Editing a nanobody against an HNH domain from Faecalibaculum rodentium

A tyrosine flanked by lysines sits in the helical part of this binding site, next to a cysteine-bearing loop and short strands. The target is an HNH domain-containing protein from Faecalibaculum rodentium, possibly just one domain of it, and the binder is a 115-residue nanobody. Every structure and binding outcome here comes from computation, not experiment.

Target sequence: MKYGYCFLCGKWSLLERHHIFGGAYRKKSEKYGLVVDLCGIECHREGPNAAHRNKETMDKLHQYGQKKYMCEHNANIDEFRQEFGKNYL

Starting nanobody: EVQLVESGGGLVQAGESLRLSCAASGSIEFFRSLGWYRQPPGKQREGVAAIYPIGNTSYAESVKGRFAISKANAKNTVYLQMNSLRPEDTAVYYCKVLKDDIEYWGQGTQVTVSS

In silico complex, binder last:
């Protein structure tokens, strides 16, 4: 863990890594750099807008990750679906 | 290298509104953060508002409810809507972006609020 600015709230804090696509896609998220750093309590696990507690936040993170992947790999939606199983846009 | 150009500053009376714009030389969609800072006369530069990649925002306590930050990715532009302006909002306002752990700053635009 390291100190830095939280991806969601911008506060300087101790950060936890959040893999944008989890479960079966956690290793792919790591491989393609689809990881963001979040303050552990407020934005990652427990706050009202935390990634693990708020569907809107998680949906927006998925959309961000998909756009980032498609831009970096010059990929279309079908190619993203093939890699990550779903279209989030 | 990112270049930033602020516009929209000026002289207004207390209670009026202004909208600041910050045009970036390239895409802003994946910047780590975009924000506004201000430097009041004789004081240190202070943070005002920020917007993050998924659209979430933060504000200094002194501007909450009066100022609103937004962005238009298609125009590579960040905005600061400033309502209910007060004389203490008088400052040079700076746009800042964070890209690849590098901070880029605009030249600043003067906002003056007279009573």
């Amino acid at each position: 863990m390291k100190y830095g600015y939280c991806f969601l709230c911008g506060k300087w804090s101790l950060l936890e890594r959040h893999h944008i696509f989890g479960g079966a896609y956690r290793k792919k998220s790591e491989k393609y750099g689809l990881v963001v750093d979040l303050c552990g309590i407020e934005c990652h696990r427990e706050g009202p807008n935390a990634a693990h507690r708020n569907k809107e936040t998680m949906d927006k993170l998925h959309q961000y990750g998909q756009k980032k992947y498609m831009c970096e790999h010059n990929a279309n939606i079908d190619e993203f679906r093939q890699e990550f199983g779903k279209n989030y846009l | 290298e990112v270049q930033l150009v602020e516009s929209g500053g000026g002289l207004v009376q207390a209670g009026e509104s202004l909208r600041l714009s910050c045009a970036a030389s390239g895409s802003i969609e994946f910047f780590r953060s975009l924000g506004w800072y201000r430097q009041p006369p004789g004081k240190q530069r202070e943070g005002v508002a920020a917007i993050y990649p998924i659209g979430n925002t933060s504000y200094a306590e002194s501007v909450k409810g009066r100022f609103a930050i937004s962005k238009a990715n298609a125009k590579n532009t960040v905005y600061l809507q400033m309502n209910s302006l007060r004389p203490e909002d008088t400052a040079v306002y700076y746009c800042k972006v964070l890209k690849d752990d590098i901070e880029y700053w605009g030249q600043g635009t003067q906002v003056t609020v007279s009573s």

Numbering runs sequentially along each chain, without an antibody scheme. Each candidate is compared with the baseline, the best design so far, which at first is the starting nanobody.

What happens when p.Tyr52Gly and p.Asn56Phe are made together in CDR2? The candidate is predicted to bind worse. In the baseline, binder Tyr52 lies against target Cys9 and Gly10 and hydrogen-bonds to the Cys9 backbone, while binder Asn56 touches target Leu8 and bonds to its backbone. Neither new side chain can make such bonds, and the candidate has no reliable modelled placement. The blame cannot be divided from this pair, and both edits are dropped.

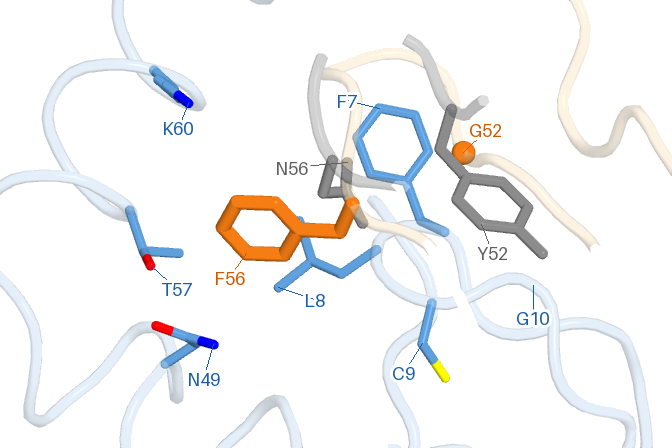
The p.Tyr52Gly and p.Asn56Phe edits near target Leu8, Cys9 and Gly10, with old side chains gray, new ones orange and target residues blue. Throughout, dashed lines are the polar contacts of just the one model drawn; the description keeps to bonds found in a majority of the models.

How does p.Phe30Gly fare in CDR1? The predicted effect is negative. Binder Phe30 rests against target Tyr64, Lys67, Lys68 and Cys71, a helical surface where an aromatic ring and lysine stems offer nonpolar contact. Glycine removes the side chain and loosens the backbone, either of which could explain why no dependable pose emerges.

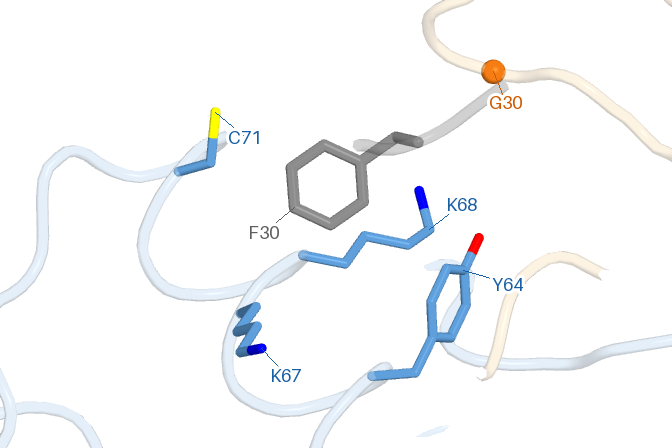
The p.Phe30Gly edit beside target Tyr64, Lys67, Lys68 and Cys71.

What about p.Phe30Arg at the same position? This edit is computed to be unfavorable. Arginine has length, but it trades the ring for a flexible, positive side chain near target Lys67 and Lys68. Charge repulsion is plausible, although the pose is too uncertain to show it.

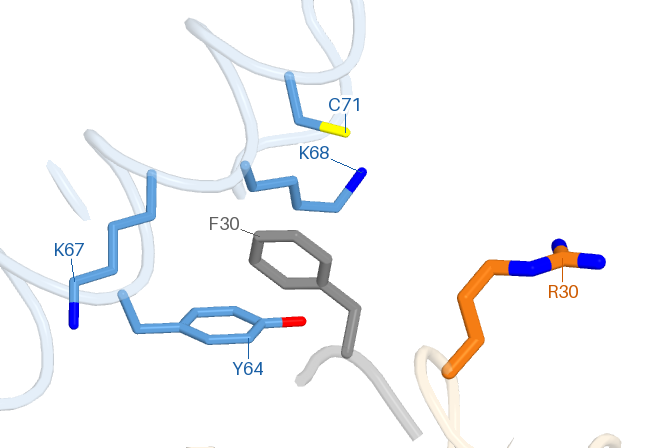
The p.Phe30Arg edit beside target Tyr64, Lys67, Lys68 and Cys71.

What does p.Tyr52Asp do? The nanobody is predicted to bind worse, and its position on the target becomes uncertain. Aspartate is short and charged, so it probably cannot cover target Cys9 and Gly10 as tyrosine does, and burying it would cost favorable contact with water.

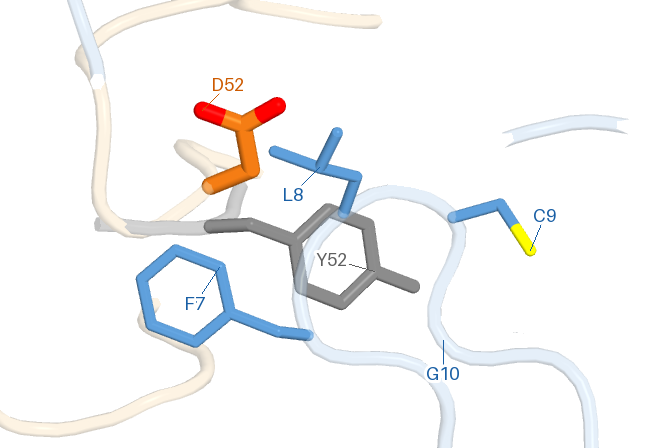
The p.Tyr52Asp edit near target Phe7, Leu8, Cys9 and Gly10.

How does p.Phe30Ile compare with the baseline? Its predicted effect is negative, with no trustworthy pose. Isoleucine is hydrophobic, but it branches near the backbone and lacks a flat face. The surface from target Tyr64 to Cys71 seems to need a particular shape as well as nonpolar character.

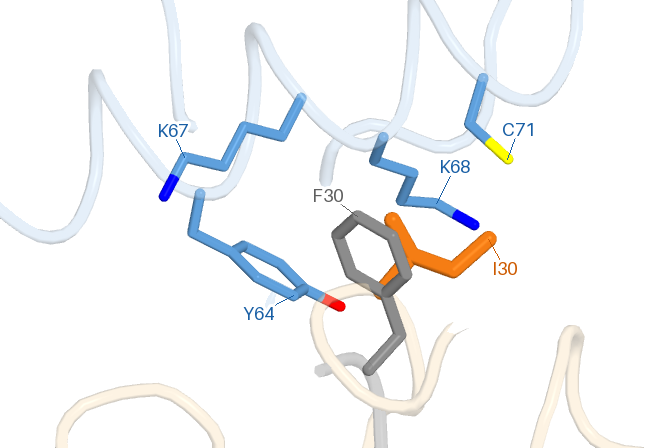
The p.Phe30Ile edit beside target Tyr64, Lys67, Lys68 and Cys71.

What follows from pairing p.Phe30Tyr with p.Ser58Arg? The candidate is predicted to bind far worse. Tyrosine keeps the ring that faces the target helix but adds a hydroxyl, while arginine puts bulk and charge at a CDR2 position where serine has no lasting target contact. No reliable pose shows which change matters, so the loss cannot be assigned to tyrosine alone.

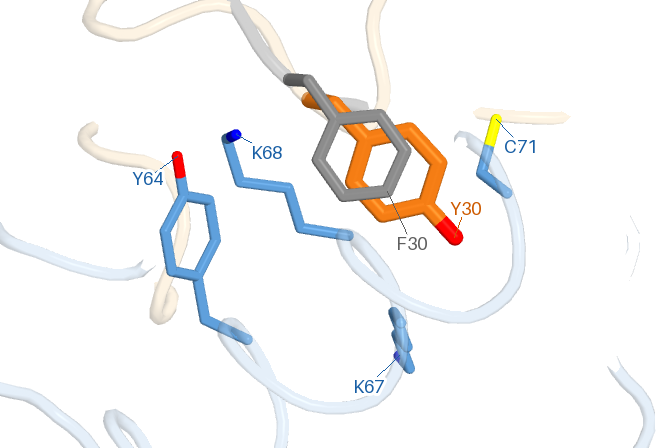
The p.Phe30Tyr edit beside target Tyr64, Lys67, Lys68 and Cys71.

Where does p.Pro53His leave the design? The edit is computed to be unfavorable. Binder Pro53 in CDR2 touches target Phe7 and Tyr64, linking the loop and helical parts of the site. Proline suits aromatic neighbors and restrains its own backbone. The larger, more polar histidine may lose both advantages, and no convincing placement is found for it.

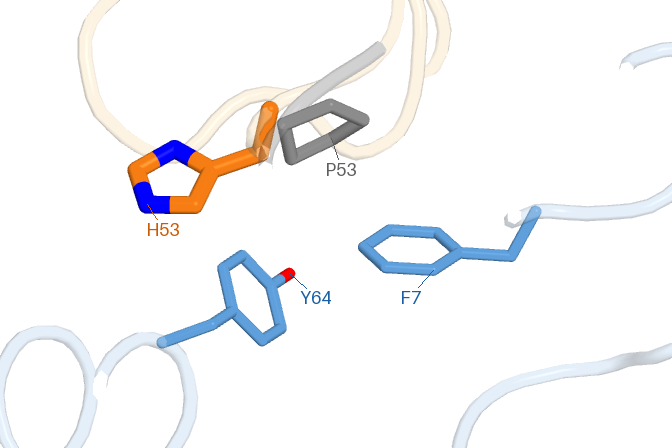
The p.Pro53His edit near target Phe7 and Tyr64.

What is the effect of p.Asn56Asp? It is predicted to be negative, and the pose is no longer dependable. Binder Asn56 hydrogen-bonds to the backbone of target Leu8. Aspartate is almost the same shape but cannot donate a hydrogen bond, so a likely explanation is that this spot needs the amide's donor group. The baseline is still the starting nanobody.

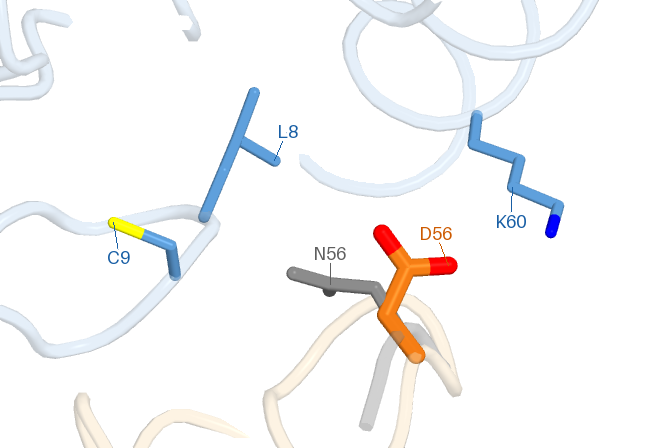
The p.Asn56Asp edit near target Leu8, Cys9 and Lys60.

How does p.Arg32Gln in CDR1 turn out? The candidate is predicted to bind better. Binder Arg32 hydrogen-bonds to the backbone of target Tyr5 and leans on Phe7, whereas Gln32 holds no persistent contact. Elsewhere, binder Leu98 comes to rest against Tyr5. The contacts do not fully explain the gain, but removing a long, charged side chain may let neighboring surfaces settle together. This candidate becomes the baseline.

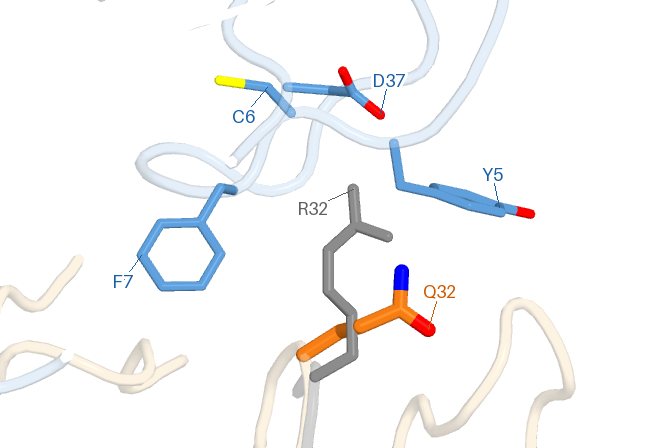
The p.Arg32Gln edit near target Tyr5, Cys6, Phe7 and Asp37.

What does p.Asp100Asn do in CDR3? The predicted effect is neutral. Neither aspartate nor asparagine stays in contact with the target here, so removing the charge has little to act on. The edit is not kept.

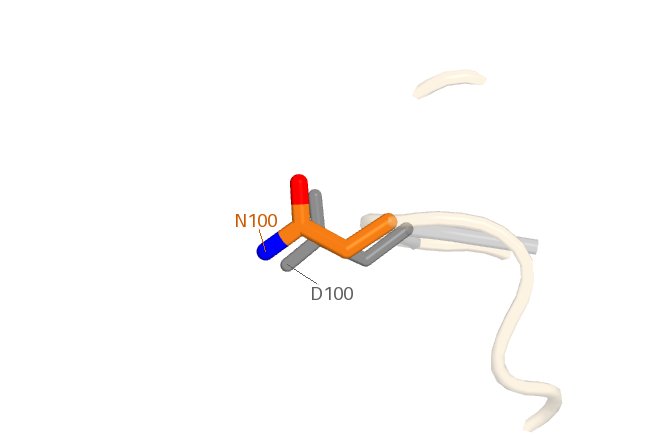
The p.Asp100Asn edit, with no target residue close enough to be drawn.

And p.Glu103Trp, also in CDR3? Predicted binding is about the same. Binder Glu103 only grazes target Tyr5, while tryptophan lies against it and forms a hydrogen bond. Why these added contacts bring no gain is unclear, and the baseline keeps Glu103.

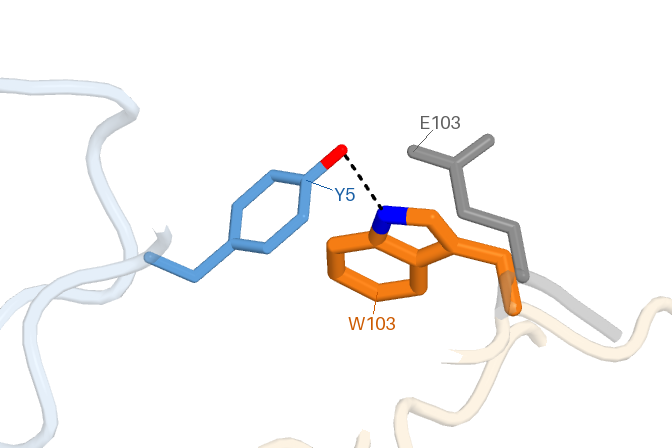
The p.Glu103Trp edit beside target Tyr5.

How does p.Phe30Leu fare on this baseline? It is computed to be unfavorable. The fit of binder Phe30 against target Tyr64, Lys67, Lys68 and Cys71 gives way to an uncertain pose. Together with the glycine, arginine and isoleucine results, this suggests that the helix favors the breadth of a flat ring.

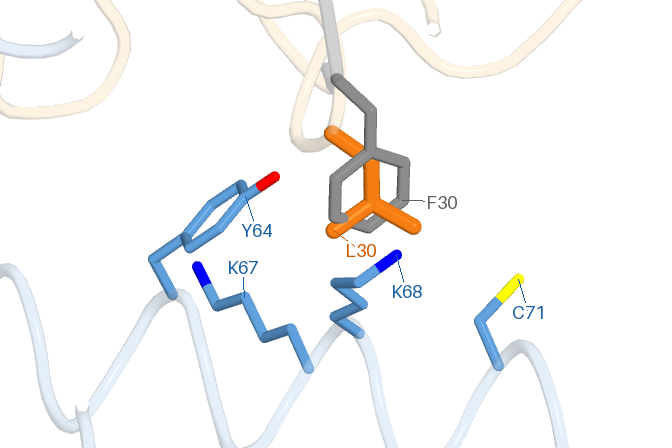
The p.Phe30Leu edit beside target Tyr64, Lys67, Lys68 and Cys71.

What comes of p.Glu29Gln in CDR1? Predicted binding is essentially unchanged. Binder Glu29 forms a salt bridge with target Lys67 in the starting design, but in this baseline it only brushes Lys67 and Tyr64. Glutamine likewise just reaches Lys67, so the charge appears to contribute little. Glu29 stays.

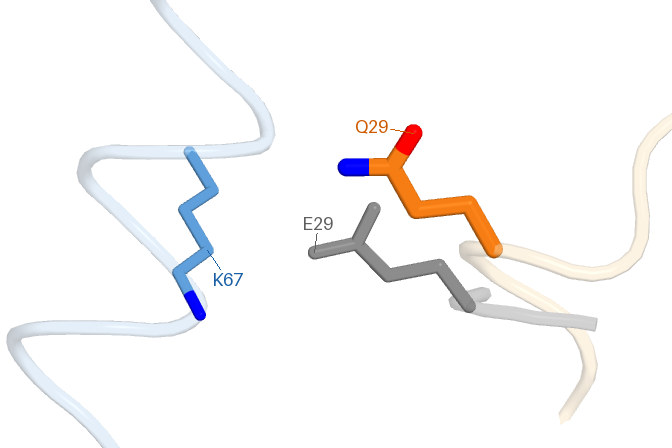
The p.Glu29Gln edit near target Lys67.

What does p.Ile54Leu do in CDR2? The predicted effect is positive. In the baseline, binder Ile54 touches target Leu8, Lys60 and Leu61. Leucine keeps those neighbors and also reaches Phe7 and Tyr64. Moving the branch point away from the backbone probably fits this largely nonpolar patch more closely. The baseline now carries Gln32 and Leu54.

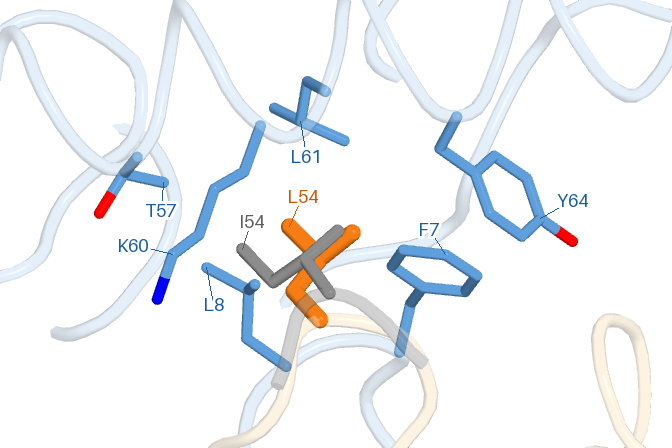
The p.Ile54Leu edit among target Phe7, Leu8, Lys60, Leu61 and Tyr64.

What happens with p.Tyr52Gly on its own? The candidate is predicted to bind far worse. Binder Tyr52 now covers target Leu8, Cys9 and Gly10, whereas glycine makes only glancing contact with Phe7. The nanobody shifts, bringing its Asp101 near the like-charged target Asp37 and breaking the salt bridge from its Glu29 to target Lys67, which this baseline had regained. Side-chain bulk at position 52 appears to support the whole arrangement, and tyrosine is retained.

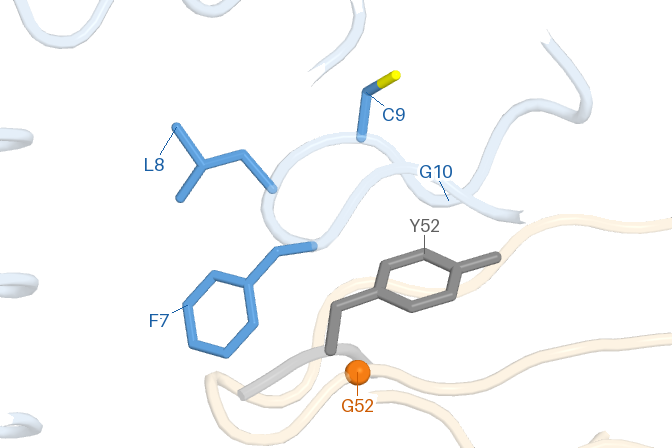
The p.Tyr52Gly edit near target Phe7, Leu8, Cys9 and Gly10.

How do p.Tyr52Met and p.Ser58Asn fare together? The pair is computed to be favorable. Binder Met52 keeps contact with target Gly10 and exchanges Leu8 and Cys9 for Tyr5 and Phe7, rings that suit its flexible, sulfur-containing side chain. Unlike serine, binder Asn58 engages the target, touching Tyr5 and hydrogen-bonding to the Gly10 backbone.

The pose shifts as well. The backbone of binder Phe30 bonds to target Tyr64, binder Ala50 meets target Tyr5, and binder Asn56 settles against target Leu8. In exchange, the Glu29 salt bridge disappears, and binder Leu54 leaves target Leu8 and Lys60. Neither edit is tested alone, so the credit is shared and both are kept.

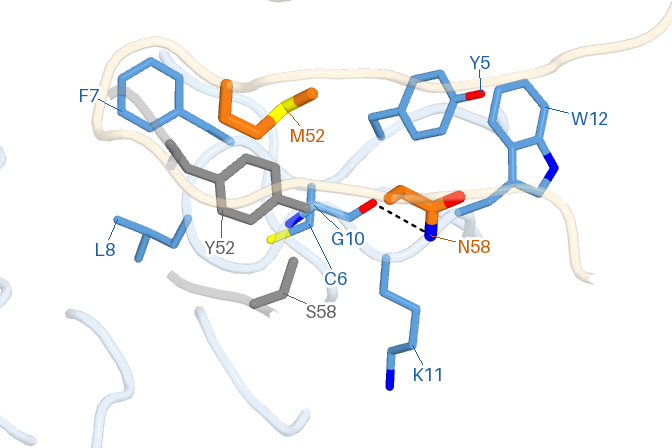
The p.Tyr52Met and p.Ser58Asn edits near target Tyr5, Phe7, Leu8 and Gly10.

This candidate is the best overall, combining p.Arg32Gln, p.Tyr52Met, p.Ile54Leu and p.Ser58Asn. It is predicted to bind far better than the starting nanobody, though confidence in its modelled interface is only moderate.

Final nanobody: EVQLVESGGGLVQAGESLRLSCAASGSIEFFQSLGWYRQPPGKQREGVAAIMPLGNTNYAESVKGRFAISKANAKNTVYLQMNSLRPEDTAVYYCKVLKDDIEYWGQGTQVTVSS

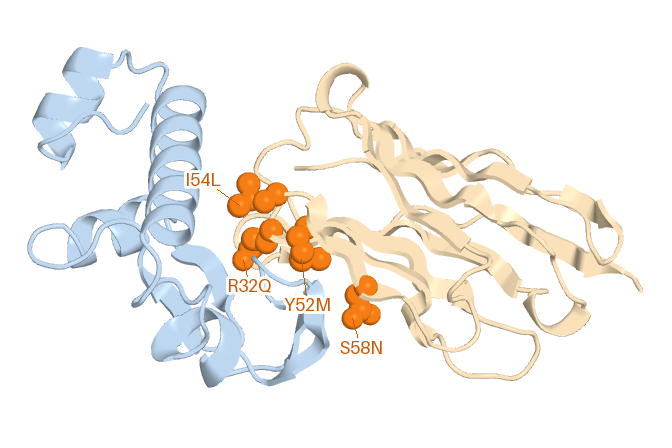
The whole final complex, with the target pale blue, the binder pale orange and side chains that differ from the start shown as orange spheres.

So what does this target want from a binder? The predictions favor phenylalanine at binder position 30, against target Tyr64, Lys67, Lys68 and Cys71, and a compact proline at 53, against target Phe7 and Tyr64. They favor leucine over isoleucine at 54, and a sizable, uncharged side chain at 52. Methionine there, paired with Asn58, covers target Tyr5, Phe7 and Gly10. Neutral amides at 56 and 58 supply hydrogen bonds to the target backbone at Leu8 and Gly10, and glutamine is preferred to arginine at 32.

The support for charge pairs is weaker. In the final model, binder Asp100 pairs with target Lys68 but lies near Glu72, and binder Asp101 pairs with target Lys2 and Arg17 but lies near Asp37. No edit tests either in that pose. The predictions argue against glycine, arginine, isoleucine or leucine at 30, glycine or aspartate at 52, histidine at 53, aspartate at 56, and the combination of Tyr30 with Arg58. Overall, they favor well-fitted nonpolar contact backed by hydrogen bonds to the target's backbone.